Student: Which surface of the target, a calcium-binding protein from Cyanophyceae, does this 81-residue minibinder cover?

The target sequence is: MAKFHGTTKADYLLGSSSNDIIYGYQGSDTLVGEAGDDILYGGGGDDYLDGGAGNDMLRGGTGNDTLFGGAGNDTLLGGTGNDYLIGFAGNNHLKGGQGNDTLESGIGNDTLTGGAGADIFILNNPSAYAMIQDFNGRQGDMIVASYMGFYNGTFTYNSSSGALLYNEVINQQVVERQVAQLQPGTMFDVETQLMFW

The starting binder is: EKFSKEQEDEMEKIFLELAKKLIKEGKDLNDEEIKMELAYEFVKKVVLPEFGGKPTIEEYKEIKMILNKLLKNIKELLARQ

Co-folded model of the target and the binder:
């Protein structure tokens, strides 16, 4: 396990193919884990963290950070500030933290926790599944269906179960997929709290 | 609008280069996992400092909308190459 240390200035830190620990410290840093099960600490400043391949742990810290999990089962923690968390592949855990965060699920079964603030949960693939732990419309939370894959169907929401379903017609048959799971009993209005990007 | 025409043209160029790379690797762009790989690599490229640095939320929204348009029209775009 190699350790990489930045400075108090903007740094570019590139890990190895093994399990690495990368510390950005202060400054707007770019941290890249590459292969291996890596641990990336952004620190202060507006940081860019890319886990790469493997099962990675990414911590943005303070500031407005961008976190890419990459391949594997990753954990992304935004921290404070308005953060962007993108899981991509695998079964990922995304926690926005404080501030107005954007959490983007990908391929696989992701778990998303917005935290405090007005958070955006992005669904990219109707064949994938996102568990949204703490959706709160009163805080301004929104769900976004990214246009890719969500073109010709409709959404329905069952408040008692918390299931968000996507229905489309393929070969003259209705195909129904559960694309997200909210806490049972959660108030969510598809007409006003789901948007397309 | 958050991006100039020149920036949007560069995004399209990046998208097509990534798509052609996947085709050369024998990957099927009709496969949803391959589309997600293309989308992921595209986003990584356009949020790097050399492309203007970390986007605002409004800029990220526009990046996603541009990407989705490129994905929708990928067959036509590749045919012009």
């Amino acid at each position: 396990m190699a350790k990489f240390h930045g400075t108090t200035k903007a740094d570019y830190l590139l890990g190895s193919s093994s399990n690495d620990i990368i510390y950005g410290y202060q400054g707007s840093d770019t941290l890249v884990g590459e292969a291996g099960d890596d641990i990336l600490y952004g620190g202060g400043g507006d940081d860019y963290l890319d886990g790469g391949a493997g099962n990675d742990m990414l911590r943005g810290g303070t500031g407005n950070d961008t976190l890419f999990g990459g391949a594997g089962n990753d954990t992304l923690l935004g921290g404070t500030g308005n953060d962007y968390l993108i899981g991509f592949a695998g079964n990922n855990h995304l926690k926005g933290g404080q501030g107005n965060d954007t959490l983007e699920s990908g391929i696989g079964n992701d778990t998303l926790t917005g935290g405090a603030g007005a958070d955006i949960f992005i669904l990219n693939n109707p064949s994938a599944y996102a568990m949204i732990q703490d959706f709160n419309g009163r805080q301004g939370d929104m769900i976004v269906a990214s246009y890719m894959g969500f073109y010709n169907g409709t959404f329905t929401y069952n408040s008692s179960s918390g299931a968000l379903l996507y229905n489309e017609v393929i070969n003259q048959q209705v195909v129904e997929r559960q694309v997200a799971q909210l806490q049972p009993g959660t108030m969510f209005d598809v007409e006003t709290q789901l948007m397309f990007w | 609008e958050k991006f100039s025409k020149e920036q949007e043209d560069e995004m399209e160029k990046i998208f097509l280069e990534l798509a052609k790379k996947l085709i050369k690797e024998g990957k099927d762009l009709n496969d949803e996992e391959i589309k997600m790989e293309l989308a992921y690599e595209f986003v990584k490229k356009v949020v790097l400092p050399e492309f203007g640095g970390k986007p605002t939320i409004e800029e990220y929204k526009e990046i996603k909308m541009i990407l989705n348009k490129l994905l929708k029209n990928i067959k036509e775009l590749l045919a012009r190459q």

Tutor: It covers a face of strands and adjoining loops, where the target's aromatic Tyr48, Phe68, Tyr84 and Trp197 lie alongside acidic Asp50 and Glu104. The binder meets it with helix 2, helix 3 and the loop between them. Every structure and binding outcome we discuss is computed, not measured. Each candidate adds mutations to the reference, the best binder so far.

Student: Would you expect mutating glutamate 37 to glutamine to loosen the binder's hold?

Tutor: No, the predicted hold is about the same, so the reference stays. Either side chain only grazes the target's Phe88 from helix 2, which suggests the charge matters little here.

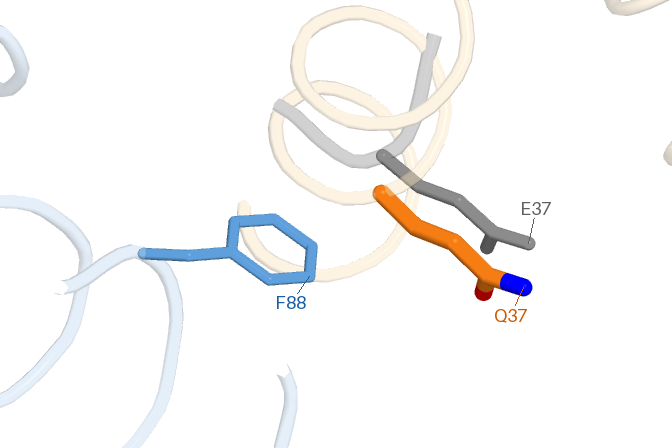
Glutamate 37 to glutamine beside the target's Phe88, with the old side chain gray, the new one orange and the target blue. The close-ups each come from a single predicted structure, whose polar contacts are dashed; the text goes by what most predictions agree on, which may be fewer bonds.

Student: In what direction, if any, would lysine 44 to glutamate, methionine 65 to glutamine and asparagine 68 to threonine move binding?

Tutor: Sharply downward, in the prediction. On helix 2, Lys44 forms a salt bridge with the target's Asp50, whereas glutamate puts two negative charges together. On helix 3, Gln65 loses the target's Trp197, and Thr68 trades hydrogen bonds for contact with the target's Met148. Repulsion is a plausible cause, but the three effects aren't separated.

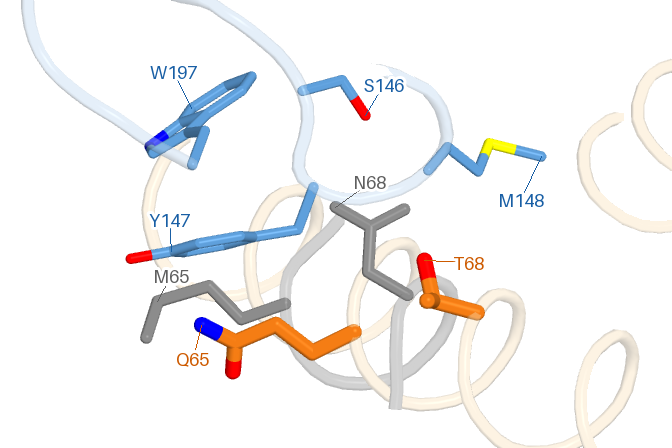
Asparagine 68 to threonine and methionine 65 to glutamine, with the target's Ser146, Tyr147, Met148 and Trp197.

Student: How do you evaluate valine 47 to isoleucine, isoleucine 57 to leucine and methionine 65 to isoleucine?

Tutor: This candidate probably matches the reference, and isn't kept. Ile47 loses the target's Tyr48 and Phe68, and Ile65 only brushes its Trp197. Leu57, starting helix 3, still rests against the target's Ile120 and Trp197. New contacts, including a backbone hydrogen bond from binder Gly53 to target Thr66, may offset the losses.

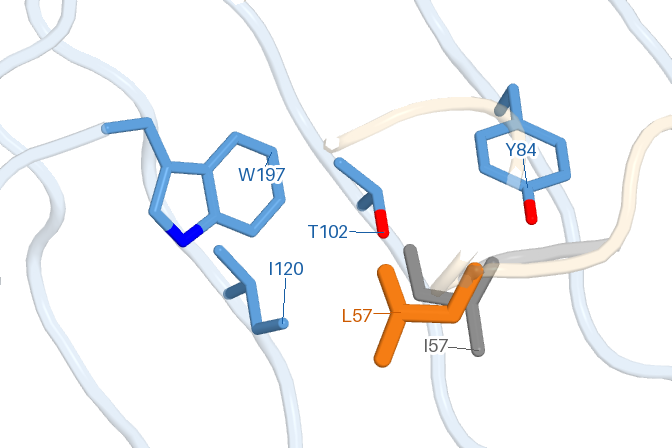
Isoleucine 57 to leucine, with the target's Tyr84, Thr102, Ile120 and Trp197.

Student: What happens when the binder carries isoleucine 57 to methionine, lysine 64 to threonine and leucine 71 to phenylalanine?

Tutor: Predicted binding deteriorates. All three lie on helix 3. Short, neutral Thr64 lacks lysine's salt bridge to the target's Glu104 and hydrogen bond to its Asn124. Met57 loses the backbone hydrogen bond to the target's Tyr84, while Phe71 still meets the target's Met148. Either set of losses could contribute.

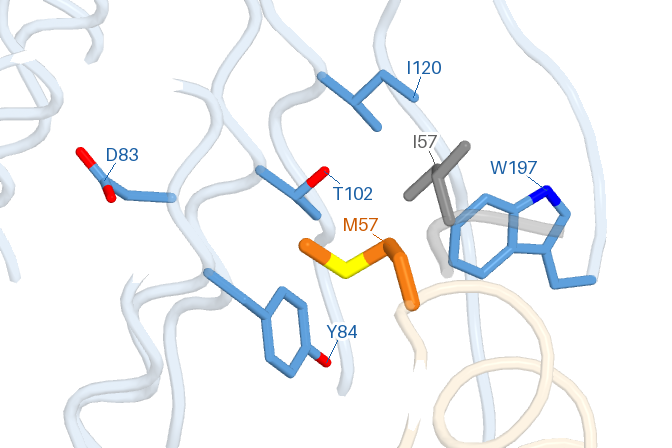
Isoleucine 57 to methionine, with the target's Tyr84, Thr102, Ile120 and Trp197.

Student: Would you expect asparagine 68 to glycine to loosen the hold?

Tutor: No, the modelled hold is essentially unchanged, and the reference stands. Glycine gives up hydrogen bonds to the target's Ser146 and Trp197 backbone. Those bonds seem to add little, perhaps because water satisfies the same groups nearly as well.

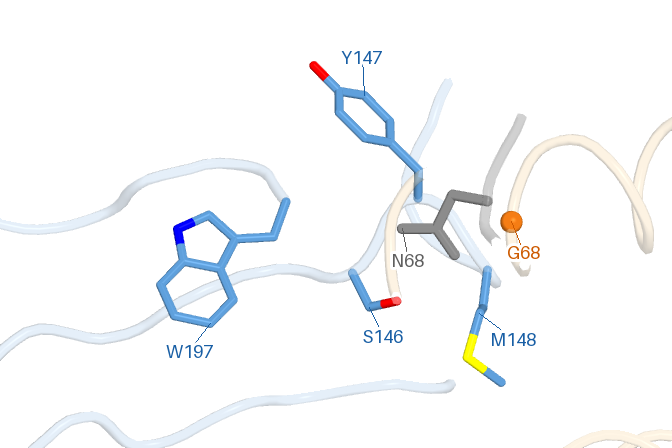
Asparagine 68 to glycine, with the target's Ser146, Tyr147, Met148 and Trp197.

Student: Which way, if any, would isoleucine 57 to leucine with lysine 72 to arginine move binding?

Tutor: Upward, by prediction, so this becomes the reference. Leu57 keeps the backbone bond to the target's Tyr84 and leans on its Ile120 and Trp197, while the binder's Pro55 now lies against that tyrosine. Arg72, on helix 3, meets the target's Tyr151 as lysine does. This candidate alone can't apportion the credit.

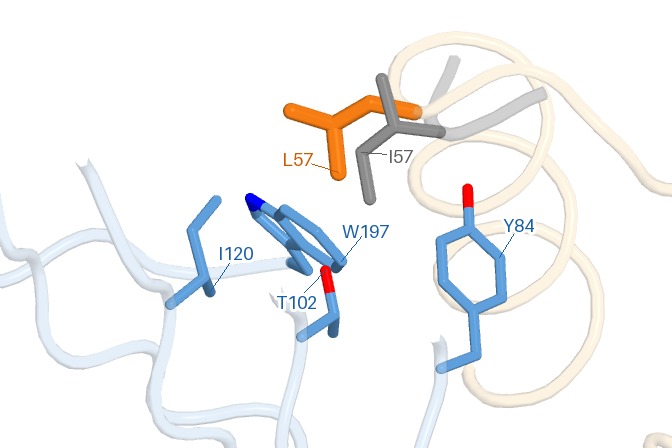
Isoleucine 57 to leucine among the target's Tyr84, Thr102, Ile120 and Trp197.

Student: How does proline 55 to valine with leucine 71 to lysine compare with the new reference?

Tutor: It probably underperforms. In the loop, Val55 retains the backbone bond to the target's Tyr84 but loses proline's packing there, and may leave the loop more flexible. Position 71 only skims the target before and after, so the loop is the likelier, though unproven, cause.

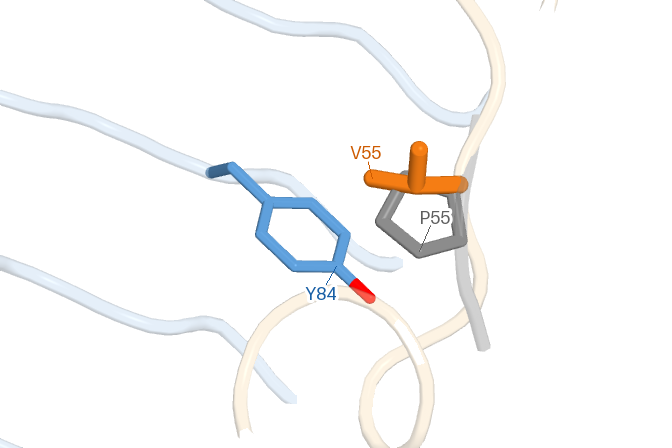
Proline 55 to valine, with the target's Tyr84.

Student: What happens to binding with lysine 61 to histidine?

Tutor: It is expected to deteriorate. Both side chains reach the target's Trp197 from helix 3, but binder Tyr40 loses target Ile86, and binder Pro55 stops packing against target Tyr84. Lysine's long, flexible chain may suit the tryptophan better than a rigid ring does.

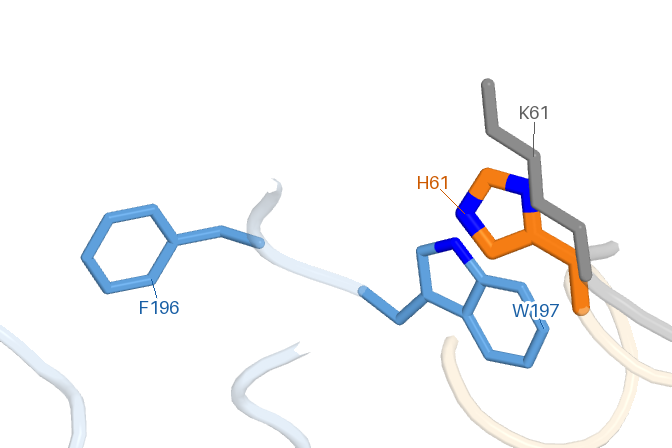
Lysine 61 to histidine, with the target's Phe196 and Trp197.

Student: Would lysine 44 to leucine, proline 49 to asparagine and leucine 57 to isoleucine loosen the hold?

Tutor: Yes, the predicted hold loosens greatly. Leu44 still touches the target's Phe68 but cannot form a salt bridge with its Asp50. Ile57 exchanges packing against the target's Ile120 for Tyr84, and loop position 49 makes no lasting contact either way. Losing the bridge may be costly even without repulsion, though the other mutations could share the blame.

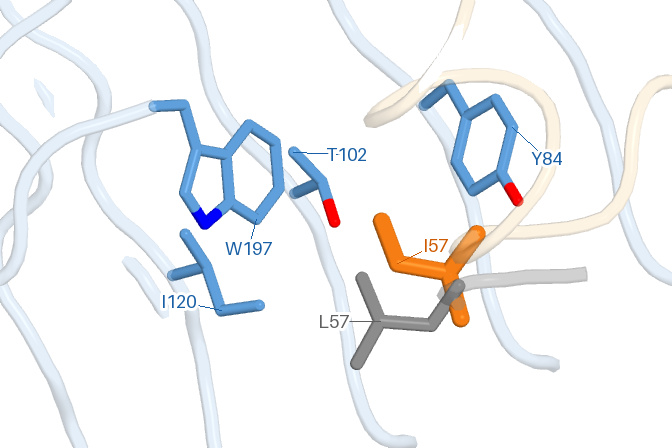
Leucine 57 to isoleucine, with the target's Tyr84, Thr102, Ile120 and Trp197.

Student: In what direction, if any, would methionine 65 to tyrosine move binding?

Tutor: Downward, as modelled. Met65 lies against the target's Trp197, whereas tyrosine finds no stable partner, and the binder's Asn68 loses its bond to that tryptophan's backbone. The stiff, bulky ring probably fits less well than a pliable chain.

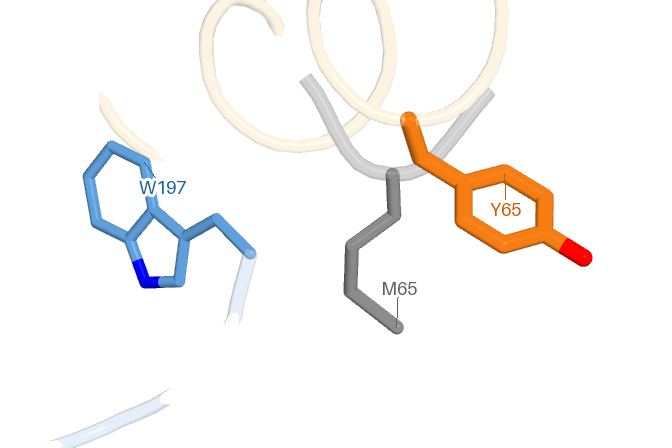
Methionine 65 to tyrosine, with the target's Trp197.

Student: How do you evaluate glutamate 37 to aspartate, lysine 44 to histidine and leucine 71 to arginine?

Tutor: This candidate probably falls far below the reference. His44 offers the target's Asp50 a hydrogen bond in place of a salt bridge, and the whole binder shifts on the surface. Asp37 and Arg71 make only glancing contact. Suspicion again falls on losing Lys44, without isolating it.

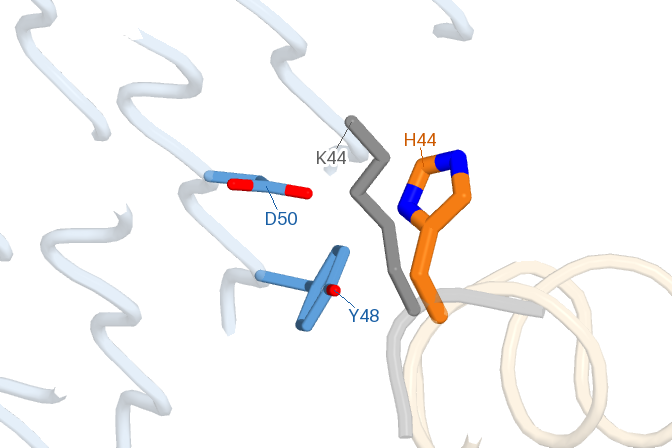
Lysine 44 to histidine, with the target's Tyr48 and Asp50 and the old binder overlaid on the new pose.

Student: What happens with leucine 57 to isoleucine alone?

Tutor: Computed binding deteriorates. Ile57 gains packing against the target's Tyr84 and Thr102 but loses its Ile120, and helix 2 sheds contacts with the target's Phe68, Ile86 and Phe88. Since Arg72 stays, this supports a role for leucine in the earlier gain, perhaps through how it seats the binder.

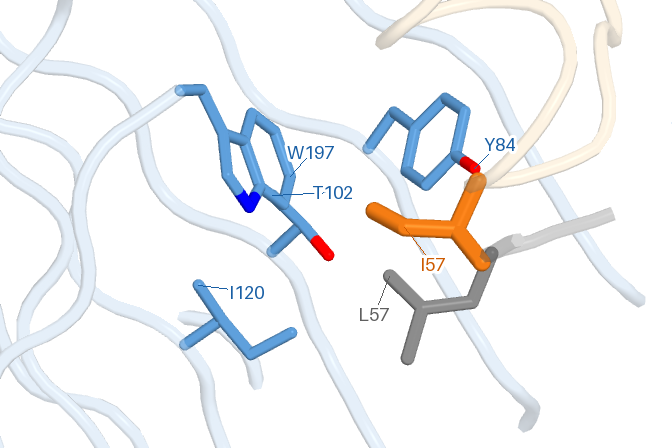
Leucine 57 to isoleucine beside the target's Tyr84, Thr102, Ile120 and Trp197.

Student: Would you expect leucine 57 to isoleucine, leucine 70 to tyrosine and arginine 72 to lysine to loosen the hold?

Tutor: Yes, it is predicted to loosen. Lys72 here misses the target's Tyr151, and position 70 on helix 3 has no regular partner on the target either way. Ile57 is unfavorable alone, so the other two needn't be harmful.

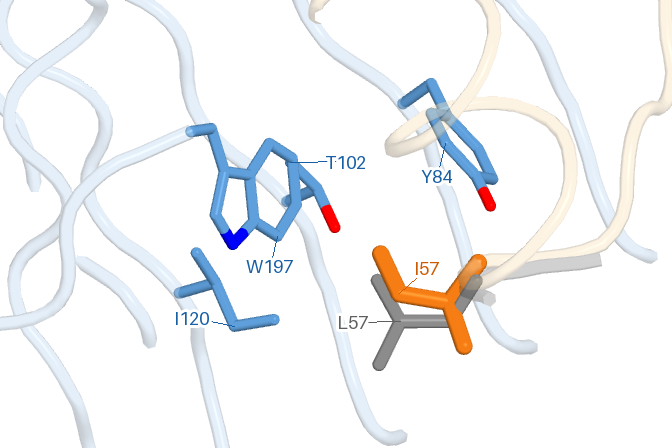
Leucine 57 to isoleucine near the target's Tyr84, Thr102, Ile120 and Trp197.

Student: Which way, if any, would threonine 56 to serine move binding?

Tutor: Predicted binding stays put, and so does the reference. This loop residue's hydrogen bond with the target's Tyr84 is a backbone one that serine preserves, so threonine's methyl group appears dispensable.

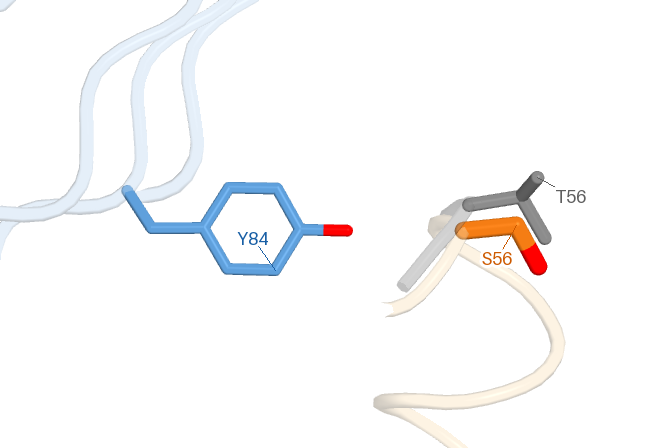
Threonine 56 to serine, with the target's Tyr84.

Student: How does lysine 35 to tryptophan compare with the reference?

Tutor: It probably underperforms. Lys35 on helix 2 just grazes the target's Met148, and tryptophan settles on nothing. The neighboring Met36 loses the target's Asn124, but these small changes don't clearly explain the decline.

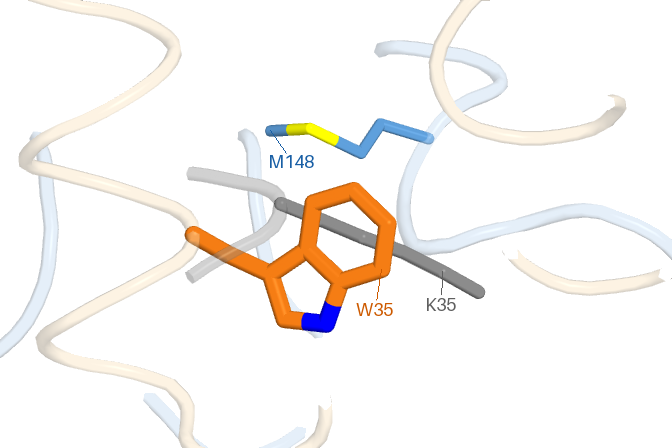
Lysine 35 to tryptophan, with the target's Met148.

Student: What happens with methionine 36 to histidine, valine 43 to threonine and valine 47 to phenylalanine?

Tutor: Predicted binding improves, and all three helix 2 mutations enter the reference. Where Val47 reaches only the target's Phe68, Phe47 also meets its Tyr48, Thr66 and Tyr84. Thr43 joins in against that same Phe68, and His36 keeps the target's Ile107, Asn124 and Asn125. A ring filling an aromatic patch is an appealing explanation, but Phe47 isn't tested alone.

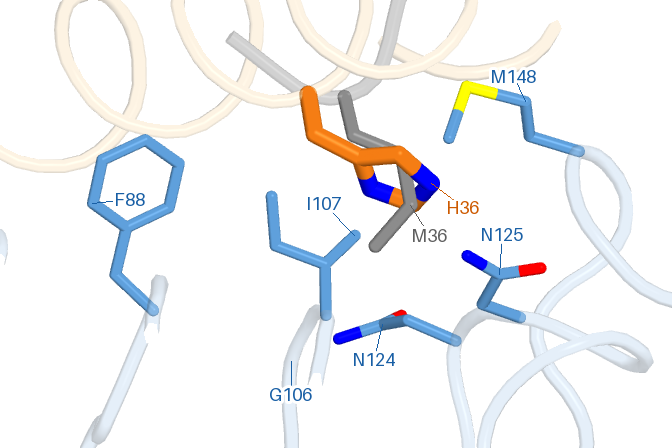
Methionine 36 to histidine, with target residues including Gly106, Ile107, Asn124 and Asn125.

Student: Would phenylalanine 47 to arginine, lysine 61 to arginine and arginine 72 to valine loosen the hold?

Tutor: Yes, the modelled hold is far looser. Arg47 loses the target's Tyr84 and brings a charge into the aromatic patch, where shedding water is probably costly. Arg61 keeps the target's Trp197, Val72 loses a faint contact with the target's Tyr151, and binder Lys64 no longer bonds to target Asn124. The damage may be shared.

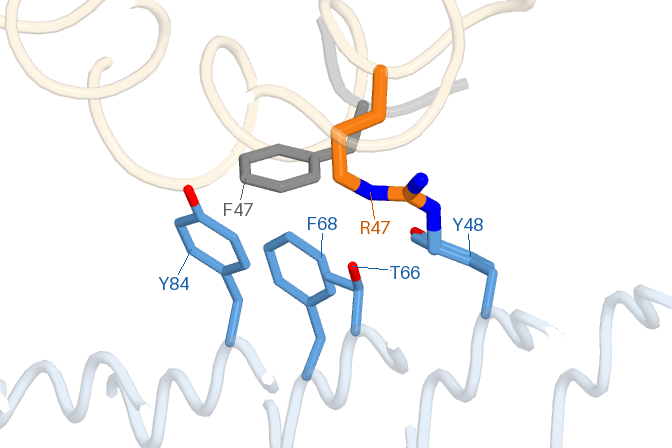
Phenylalanine 47 to arginine, with the target's Tyr48, Thr66, Phe68 and Tyr84.

Student: In what direction, if any, would leucine 57 to valine move binding?

Tutor: Upward, in the prediction, making this the reference. Val57 loses the target's Ile120 but keeps its Trp197 and the backbone bond to its Tyr84. New hydrogen bonds link binder Lys44 to target Tyr48 and binder Lys54 to target Asn82. A smaller side chain may let the binder settle better. Branching near the backbone can't be the whole reason, since isoleucine shares it.

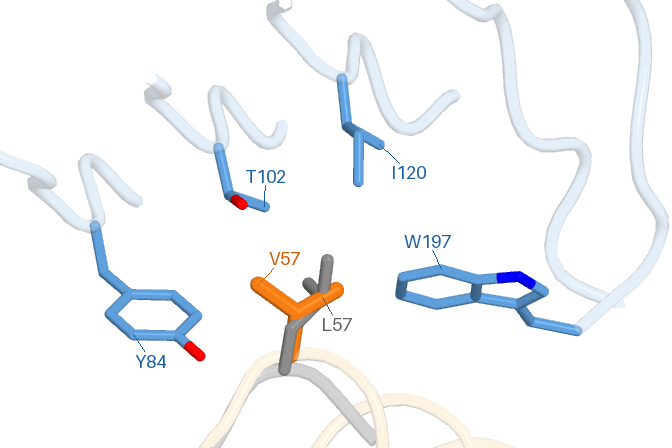
Leucine 57 to valine, with the target's Tyr84, Thr102, Ile120 and Trp197.

Student: Which design is best overall?

Tutor: That last candidate, whose sequence is: EKFSKEQEDEMEKIFLELAKKLIKEGKDLNDEEIKHELAYEFTKKVFLPEFGGKPTVEEYKEIKMILNKLLRNIKELLARQ

It differs from the start by His36, Thr43, Phe47, Val57 and Arg72. Its predicted binding is far better, and its interface is modelled with confidence.

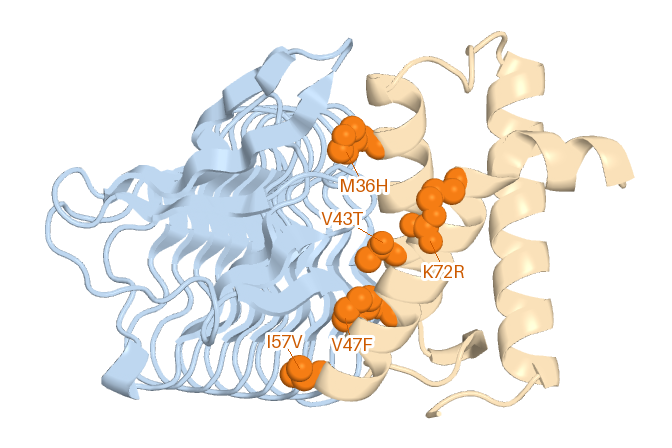
The final complex, with the target pale blue, the binder pale orange and side chains that differ from the start as orange spheres.

Student: So what does this target want from a binder?

Tutor: The predictions favor packing across its aromatic face, with positive charges opposite its acids. On helix 2, that means Lys44 facing the target's Asp50, with Tyr40 and Phe47 around the target's Phe68. Every candidate replacing Lys44 fares far worse, though each carries other mutations, and Phe47 earns its place only together with His36 and Thr43.

Binder positions 55 to 57 hold the target's Tyr84 through backbone hydrogen bonds. At 57 a small hydrophobic side chain does best, with valine ahead of leucine and leucine ahead of isoleucine. Further along helix 3, Tyr60 and Lys64 engage the target's Glu104, while the flexible chains of Lys61 and Met65 lie against its Trp197.

The binder tolerates glutamine at 37, serine at 56 and glycine at 68. The predictions disfavor tryptophan at 35, histidine at 61 and tyrosine at 65. Less certainly, because those mutations come in groups, they also argue against replacing Pro55, putting a charge at 47 or giving up either salt bridge.